# Designing an antibody Fv against a DUF1659 protein

The target is a DUF1659 domain-containing protein from Lactobacillaceae.

Target sequence: MKKTWIKANATYTMVGAGHEKGLRRNFTNVVEDVSDEQLTKFGAVLADLSGDSFEKVVVNNATIIAE

Starting Fv, with each chain numbered sequentially: VH: EVQLVESGGGLVQPGGSLRLSCAASGFTSDPLLGSWVRQAPGKGLEWVATINPARNAIYYLDSVKGRFTISRDSSKNTLYLQMNSLRAEDTAVYYCAPMDENGSFYWGQGTLVTVSS VL: DIQMTQSPSSLSASVGDRVTITCKASQNIDAYFAWYQQKPGKAPKTLIYLAFALQTGVPSRFSGSGSGTDFTLTISSLQPEDFATYFCLQFKGGIGTFGQGTKVEIK

Co-folded model of the target and the binder:
């Protein structure tokens, strides 16, 4: 059996004025080996620029298992 | 698809005024930043002005401060640069470069401003 | 003011080569950083935003790394359409600053 990573996305939940319950921002083309530090620094810049706070980030990976 | 159309460039005498406009379409949310960047003939890129609505902040390159005014009309998705007291050194192609909701800048094709006596 | 020192100023390379371009900031700029491509007579095109995120429609042979003060653009296998000038940008604070550019030419 062969495992082949296909893709990942990262979904940030942003909280701020006008979306106190959360606004989702989805990023595709996330590299397989993205680090927690990279994800955190990215979120911090988004929060700064938008005036929001980032609440969490969820990374979804897709992998094929085939012969 | 994001599309940006700059307009308002042209030939003007020193001391004159021009108003640049940048009509934006294809953004899913209001841009996080509005900005203007210029490129003099044969020269590099120079950041001119930034508007950040989330922080109620506006920033200018020192050499244009007091002469240029950045503004936006979110109902029209349009960014403006009012340029007063123009000088020969202001001659450049002016690009609008709004930042989308994801933190990526997009670039128009630019509008030429020529200031000559 | 935050200064960006980009190197090299030019390089010659062949199709298929791995190319690396660096930018160094005069102070910590976190991830307030981007890479652009510009061809003669054209507007800049975003390649990498927020230090490492690949812009939609940009081929995966382009990648960005680094944070803080040292940033690197890598082209893993140079293609004919990649011969252009590359600029880095910092935009921490109010006004951004571009690097001087790196011209990538055919060997």
């Amino acid at each position: 059996m062969k495992k082949t990573w296909i893709k990942a996305n990262a979904t940030y939940t942003m909280v701020g004025a006008g979306h106190e319950k959360g606004l989702r921002r989805n990023f595709t083309n996330v590299v397989e080996d993205v680090s927690d530090e990279q994800l955190t620094k990215f979120g911090a810049v988004l929060a700064d620029l938008s005036g929001d706070s980032f609440e969490k980030v969820v990374v979804n990976n897709a992998t094929i298992i085939a012969e | 698809e994001v599309q940006l159309v700059e307009s308002g460039g042209g030939l003007v005498q020193p001391g004159g005024s021009l108003r640049l406009s940048c009509a934006a379409s294809g953004f899913t949310s209001d841009p996080l930043l509005g900005s203007w960047v210029r490129q003099a003939p044969g020269k590099g890129l120079e950041w001119v002005a930034t508007i950040n609505p989330a922080r109620n902040a506006i920033y200018y390159l020192d050499s244009v401060k007091g002469r240029f005014t950045i503004s936006r009309d979110s109902s029209k998705n349009t960014l403006y640069l009012q340029m007063n007291s123009l000088r020969a050194e202001d001659t450049a192609v002016y690009y609008c470069a709004p930042m989308d909701e994801n933190g990526s800048f997009y670039w128009g094709q630019g509008t030429l401003v020529t200031v000559s006596s | 003011d935050i200064q960006m020192t980009q190197s090299p100023s030019s390089l010659s390379a062949s199709v298929g080569d791995r190319v690396t371009i660096t930018c160094k900031a005069s102070q910590n700029i976190d991830a307030y950083f981007a890479w652009y491509q510009q061809k003669p007579g054209k507007a800049p095109k975003t390649l990498i935003y927020l230090a490492f995120a690949l812009q939609t429609g940009v081929p995966s042979r382009f990648s960005g790394s680094g944070s803080g003060t040292d940033f690197t653009l890598t082209i893993s296998s140079l293609q004919p359409e990649d011969f252009a000038t590359y600029f880095c940008l910092q935009f921490k604070g109010g006004i951004g600053t571009f690097g001087q550019g790196t011209k990538v030419e055919i060997k």

All structures and binding effects here are computational predictions, not experimental measurements.

## The helical surface from Lys41 to Ser50

When introduced into the starting design, our first parent, VH M99L and VL A31S have no predicted effect on binding. VH Leu99 meets target Leu49 as methionine did, and VL Ser31 touches target Lys41 more firmly than alanine. Elsewhere, VH Glu101 loses its salt bridge to target Arg25 and VL Phe91 leaves target Leu49. The parent stays.

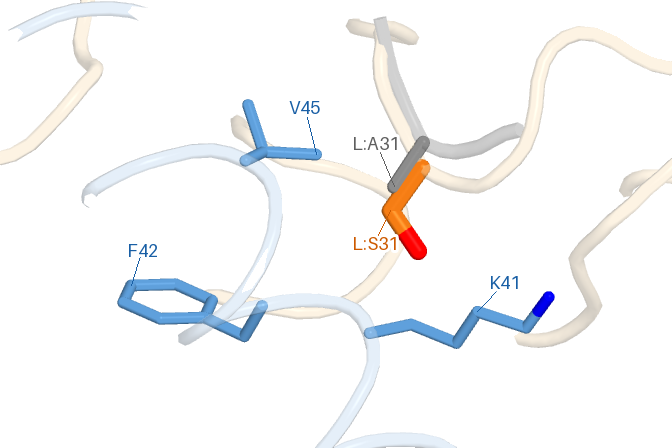
VL A31S near target Lys41, Phe42 and Val45, with the old side chain gray, the new one orange and target residues blue. These views use one predicted model apiece and draw its polar contacts as dashes; a bond that most other predictions lack is treated as absent in the text.

Predicted affinity following VL Y32L and VL Y49F is maintained, so neither edit is kept. VL Tyr32, in CDR-L1, lies against target Val45 and hydrogen-bonds to Asp48. Leucine gives up that bond but reaches target Phe42, Val45 and Leu49, while framework Phe49 settles against target Phe27. New nonpolar contact may offset the lost bond.

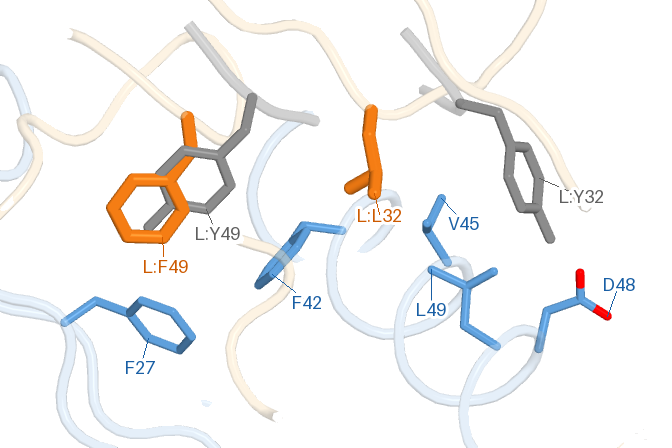
VL Y32L and Y49F with target Phe27, Phe42, Val45, Asp48 and Leu49.

For VH A54Q, the computed verdict is neutral. Alanine in this CDR-H2 position touches target Ser50, and the longer glutamine also reaches Gly51. An extra contact need not add affinity, and the parent is unchanged.

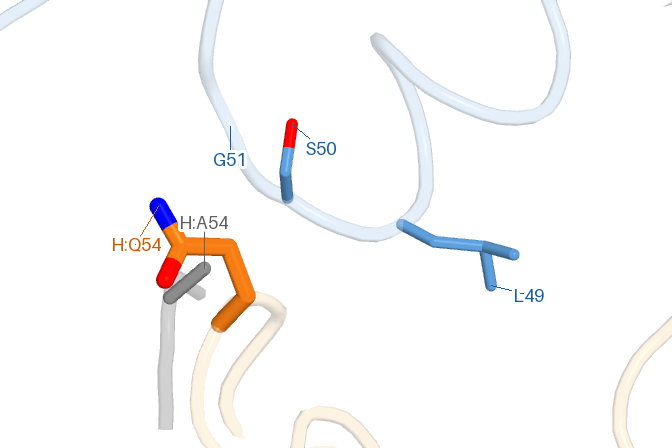
VH A54Q beside target Leu49, Ser50 and Gly51.

The mutant with VH N102V, VL Y32R and VL L50D is likely to bind far worse than the parent and is dropped. No reliable pose emerges, so we have only the old contacts: VH Asn102 with target Phe27, VL Tyr32 with target Val45 and Asp48, and VL Leu50 with target Phe42 and Val45. Placing charges against this nonpolar surface is plausibly costly, but the edits cannot be separated.

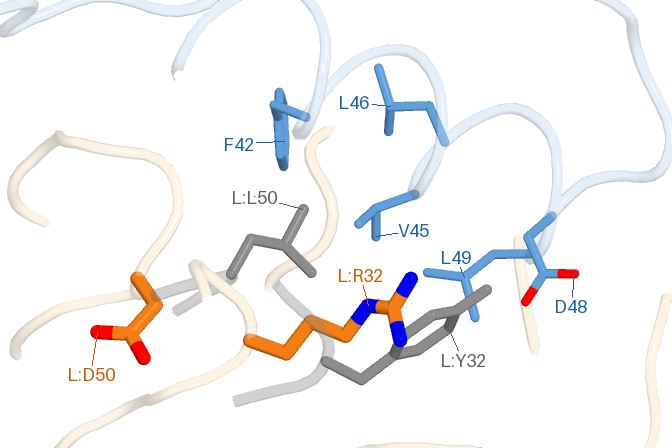
VL Y32R and L50D with target Phe42, Val45, Leu46, Asp48 and Leu49.

## Around Phe42 and Leu49

Introduce VL A53V and you get no shift in predicted binding. Valine in CDR-L2 touches target Phe42 as alanine did. Nearby VL Leu54 gains hydrogen bonding to target Asn29, while VH Ala54 loses target Ser50. We keep the parent.

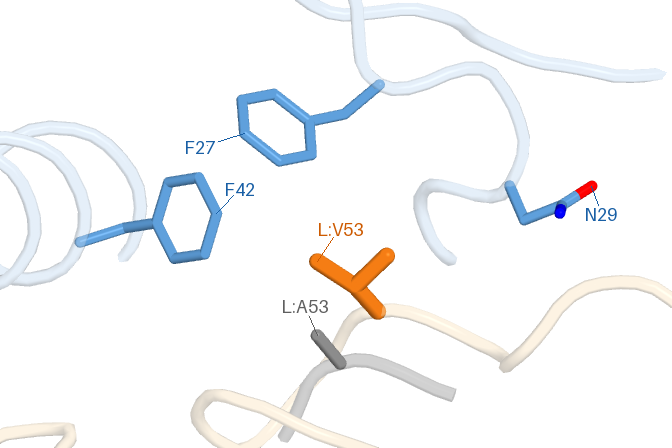
VL A53V near target Phe27, Asn29 and Phe42.

If you make VH G103A, modelled binding stays put. Glycine in CDR-H3 only grazes target Leu46, and the added methyl group brushes Leu49 as well. The salt bridge from VH Glu101 to target Arg25 disappears, again without a net cost. The edit is not retained.

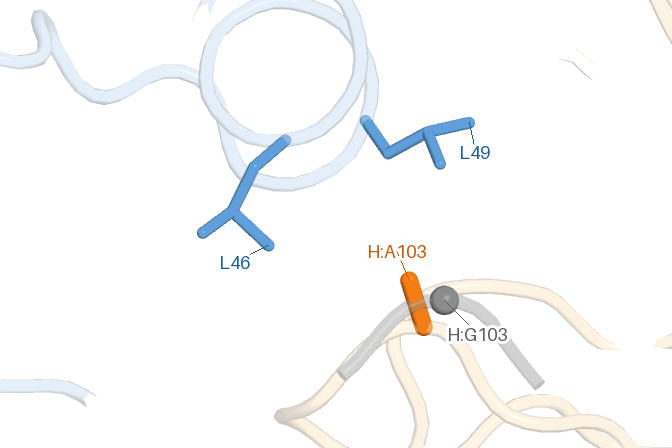
VH G103A beside target Leu46 and Leu49.

Introduced together, VH R55K, VL F52L and VL F91V impair predicted binding and are set aside. In the parent, VH Arg55 forms a salt bridge with target Asp48, VL Phe52 covers target Gln38 and Phe42, and VL Phe91 meets target Leu49. The mutant cannot be placed with confidence. Lysine keeps the charge but offers fewer hydrogen-bonding options, and two rings become smaller side chains; any of these changes could contribute.

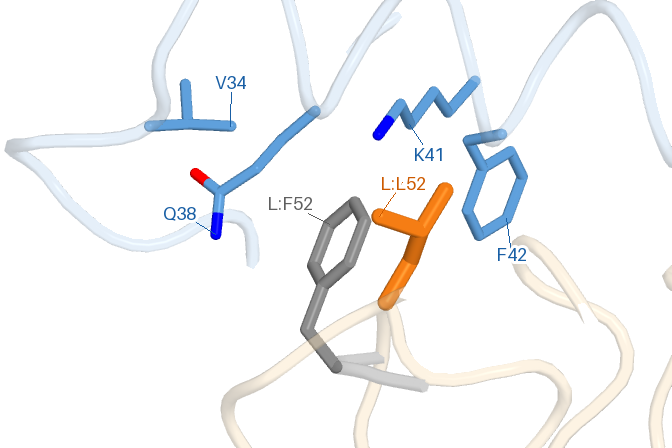
VL F52L, laid onto the parent's pose, with target Val34, Gln38, Lys41 and Phe42.

With the parent as reference, computed affinity after VL F91M holds steady. Methionine in CDR-L3 makes only faint contact with target Leu49, where the ring sat snugly. VL Tyr32 loses its hydrogen bond to target Asp48, while VL Asp30 gains a salt bridge to target Lys41, perhaps in compensation. The parent stands.

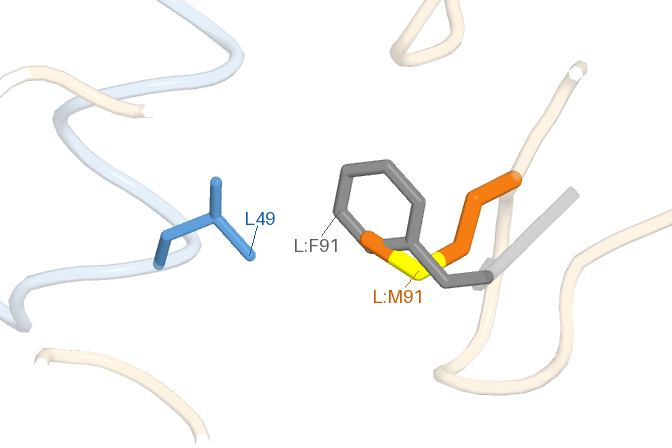
VL F91M next to target Leu49.

## Asp48 and the Asn29 loop

For VH N52R, VH M99Q and VL A31Y, the predicted verdict is stabilizing, and this mutant becomes the parent. VH Asn52 only skimmed target Leu49, whereas arginine forms a salt bridge with target Asp48 and hydrogen-bonds to its backbone. VL Tyr31 spreads over target Lys41, Phe42 and Val45, a surface alanine hardly reached. VH Gln99 keeps the contact with target Leu49. Both the charge pair and the broad ring suit their surroundings, but no mutant isolates either gain.

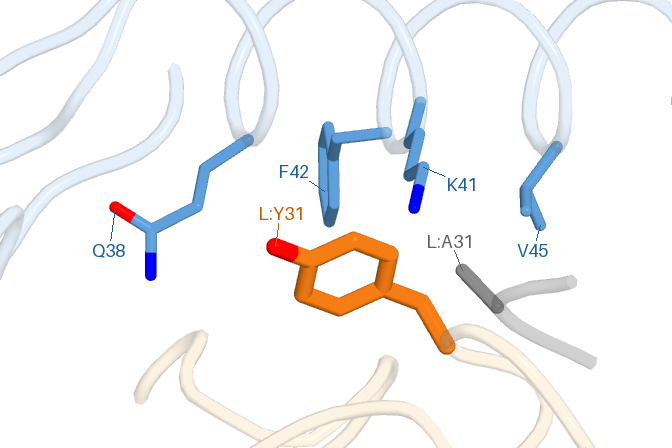
VL A31Y with target Gln38, Lys41, Phe42 and Val45.

The VL L54P mutant is likely to bind far better than its parent, and it is carried forward. Leucine and proline both rest against target Asn29, and VL Tyr31 even loses target Val45, so the contacts do not explain the gain. Proline restricts its own backbone and may hold CDR-L2 in a shape that fits this target loop.

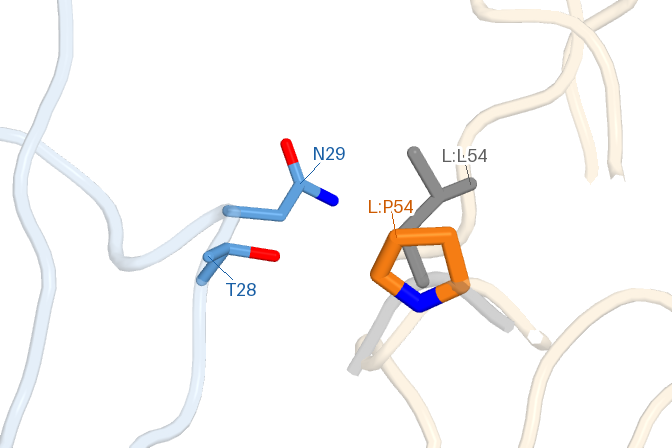
VL L54P beside target Thr28 and Asn29.

Introduce VL Y32F and you get a large decline in predicted binding, so tyrosine stays. The ring still meets target Val45 and Leu49, but without its hydroxyl it cannot hydrogen-bond to Asp48. VH Gln99 and VL Phe91 also lose target Leu49. This single edit suggests that the hydroxyl matters in the present parent. Recall that the starting design tolerated losing the same bond, including with leucine here: an interaction's value can depend on its surroundings.

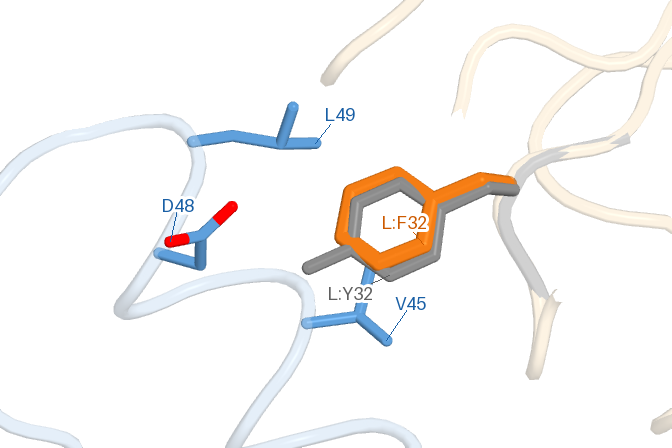
VL Y32F with target Val45, Asp48 and Leu49.

If you make VH R55V and VL Y32H, modelled binding goes down sharply, and both edits are discarded. VH Arg55 engages target Asp48 through a salt bridge and a hydrogen bond to its backbone, while valine finds no lasting contact. VL His32 keeps target Val45 but loses Leu49 and the bond to Asp48. Stripping two partners from one aspartate is a plausible cause.

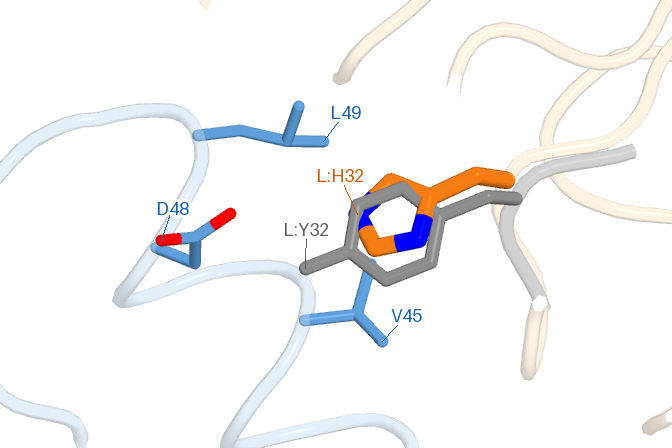
VL Y32H with target Val45, Asp48 and Leu49.

## The Phe27 strand and the neighbouring helix

When introduced into this parent, VL A53S leaves predicted binding unchanged and is not kept. Alanine now lies at the fringe of target Phe27 and Thr28, and serine does the same. Its hydroxyl finds no hydrogen-bonding partner on the target.

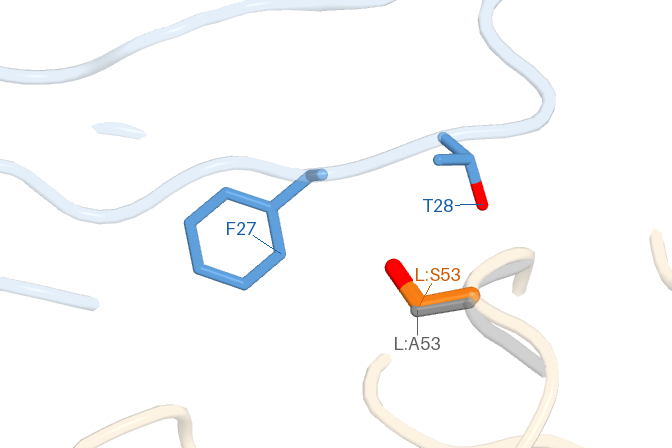
VL A53S near target Phe27 and Thr28.

Predicted affinity following VH A54K and VL L50I decreases greatly, so the parent remains. VL Ile50 still touches target Phe42, but VH Lys54 gives up alanine's light contact with target Leu49, Ser50 and Gly51. VH Arg52 also loses both of its bonds to target Asp48. Glutamine was tolerated at VH position 54 earlier, so length alone is an unconvincing explanation. Added charge near the two VH arginines, or isoleucine's different branching, might shift the fit.

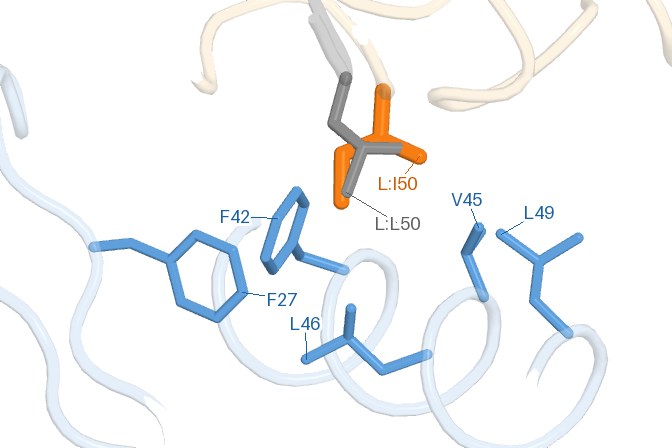
VL L50I with target Phe27, Phe42, Val45, Leu46 and Leu49.

For VL D30S with VL A53V, the computed verdict is stabilizing, and the pair enters the parent. VL Ser30, like the aspartate, only brushes target Lys41 and Val45. VL Val53 now sits firmly against target Phe27, while VL Phe52 leaves it. A larger nonpolar side chain suits that ring, yet A53V alone was neutral in the starting design. The gain may reflect the changed background, the removed charge, or both.

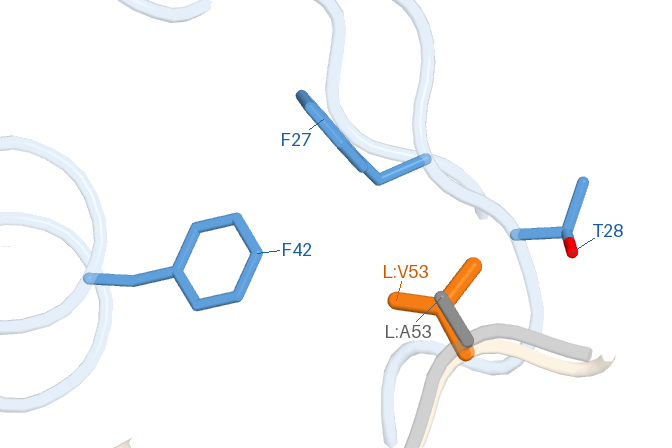
VL A53V with target Phe27, Thr28 and Phe42.

The mutant with VL Y32V, L50Y and P54L is likely to bind far worse than the parent, and is not pursued. Its pose is too uncertain to read new contacts. It removes the VL Tyr32 bond to target Asp48, puts a bulky ring where VL Leu50 met target Phe42, and reverses the proline beside target Asn29. Earlier single edits make the first and last changes suspects, without apportioning the loss.

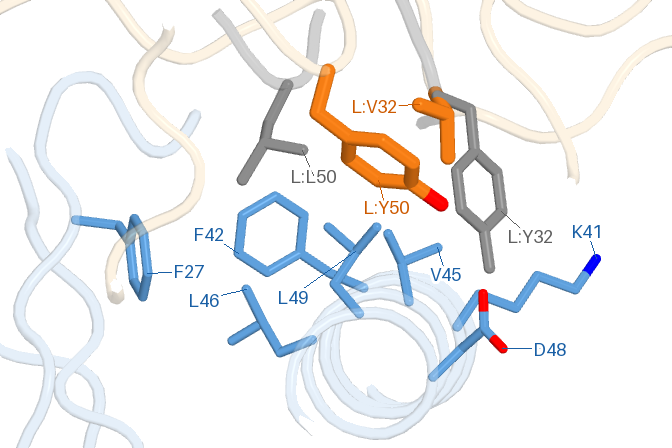
VL L50Y and Y32V, laid onto the parent's pose, with target Phe27, Lys41, Phe42, Val45, Leu46, Asp48 and Leu49.

Introduce VL P54K and you get a steep fall in predicted binding, so proline stays. Lysine does not sustain the contact with target Asn29. VL Tyr49 also loses target Phe27, and VL Phe52 loses target Val30. These losses, and leucine's poorer showing, fit the idea that proline organizes the surrounding loop.

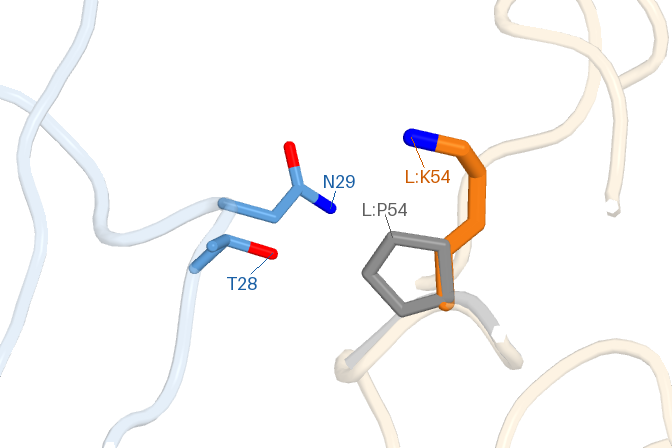
VL P54K beside target Thr28 and Asn29.

If you make VH L32Y and VL Y31F, modelled binding goes down, and the parent is retained. VH Tyr32 keeps target Leu49 but loses Ser50, while VL Phe31 keeps target Lys41 and Phe42 but loses Val45. VH Arg52 also drops its hydrogen bond to the backbone of target Asp48. Either the added bulk or the missing hydroxyl could disturb the seating on the helix.

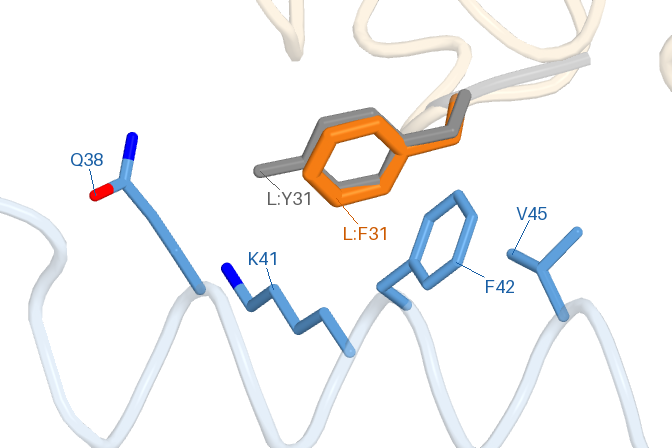
VL Y31F with target Gln38, Lys41, Phe42 and Val45.

## What this target wants

The best design carries VH N52R and M99Q with VL D30S, A31Y, A53V and L54P. It is predicted to bind far better than the starting design, with a confidently modelled interface.

Final sequence: VH: EVQLVESGGGLVQPGGSLRLSCAASGFTSDPLLGSWVRQAPGKGLEWVATIRPARNAIYYLDSVKGRFTISRDSSKNTLYLQMNSLRAEDTAVYYCAPQDENGSFYWGQGTLVTVSS VL: DIQMTQSPSSLSASVGDRVTITCKASQNISYYFAWYQQKPGKAPKTLIYLAFVPQTGVPSRFSGSGSGTDFTLTISSLQPEDFATYFCLQFKGGIGTFGQGTKVEIK

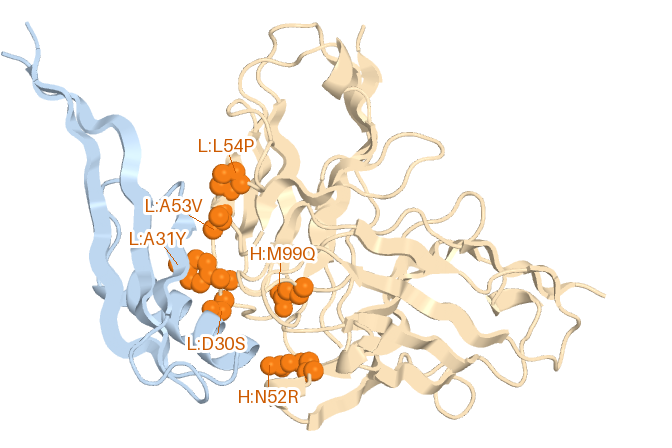
The final complex, with the target pale blue, the binder pale orange and side chains that differ from the start as orange spheres.

The predictions favor surrounding target Asp48 with positive charge and hydrogen-bond donors: arginines at VH 52 and 55, and tyrosine at VL 32. VH Glu101 supplies a second charge pairing, with target Arg25, though the starting design tolerates its loss.

On the rest of the helical surface, they favor aromatic and aliphatic side chains. VL Tyr31, Leu50 and Phe52 cover target Phe42, VL Tyr31 and Tyr32 share target Val45, and VH Leu32 and VL Phe91 meet target Leu49. Along the strand and loop, they favor VL Tyr49 and Val53 against target Phe27, and especially proline at VL 54 beside target Asn29, the clearest gain from a single edit.

The clearest edits to avoid in the improved binder are removing the VL Tyr32 hydroxyl and replacing VL Pro54. Combined edits also argue, less directly, against putting charge on the nonpolar patch, replacing VH Arg55 or reshaping VL Leu50.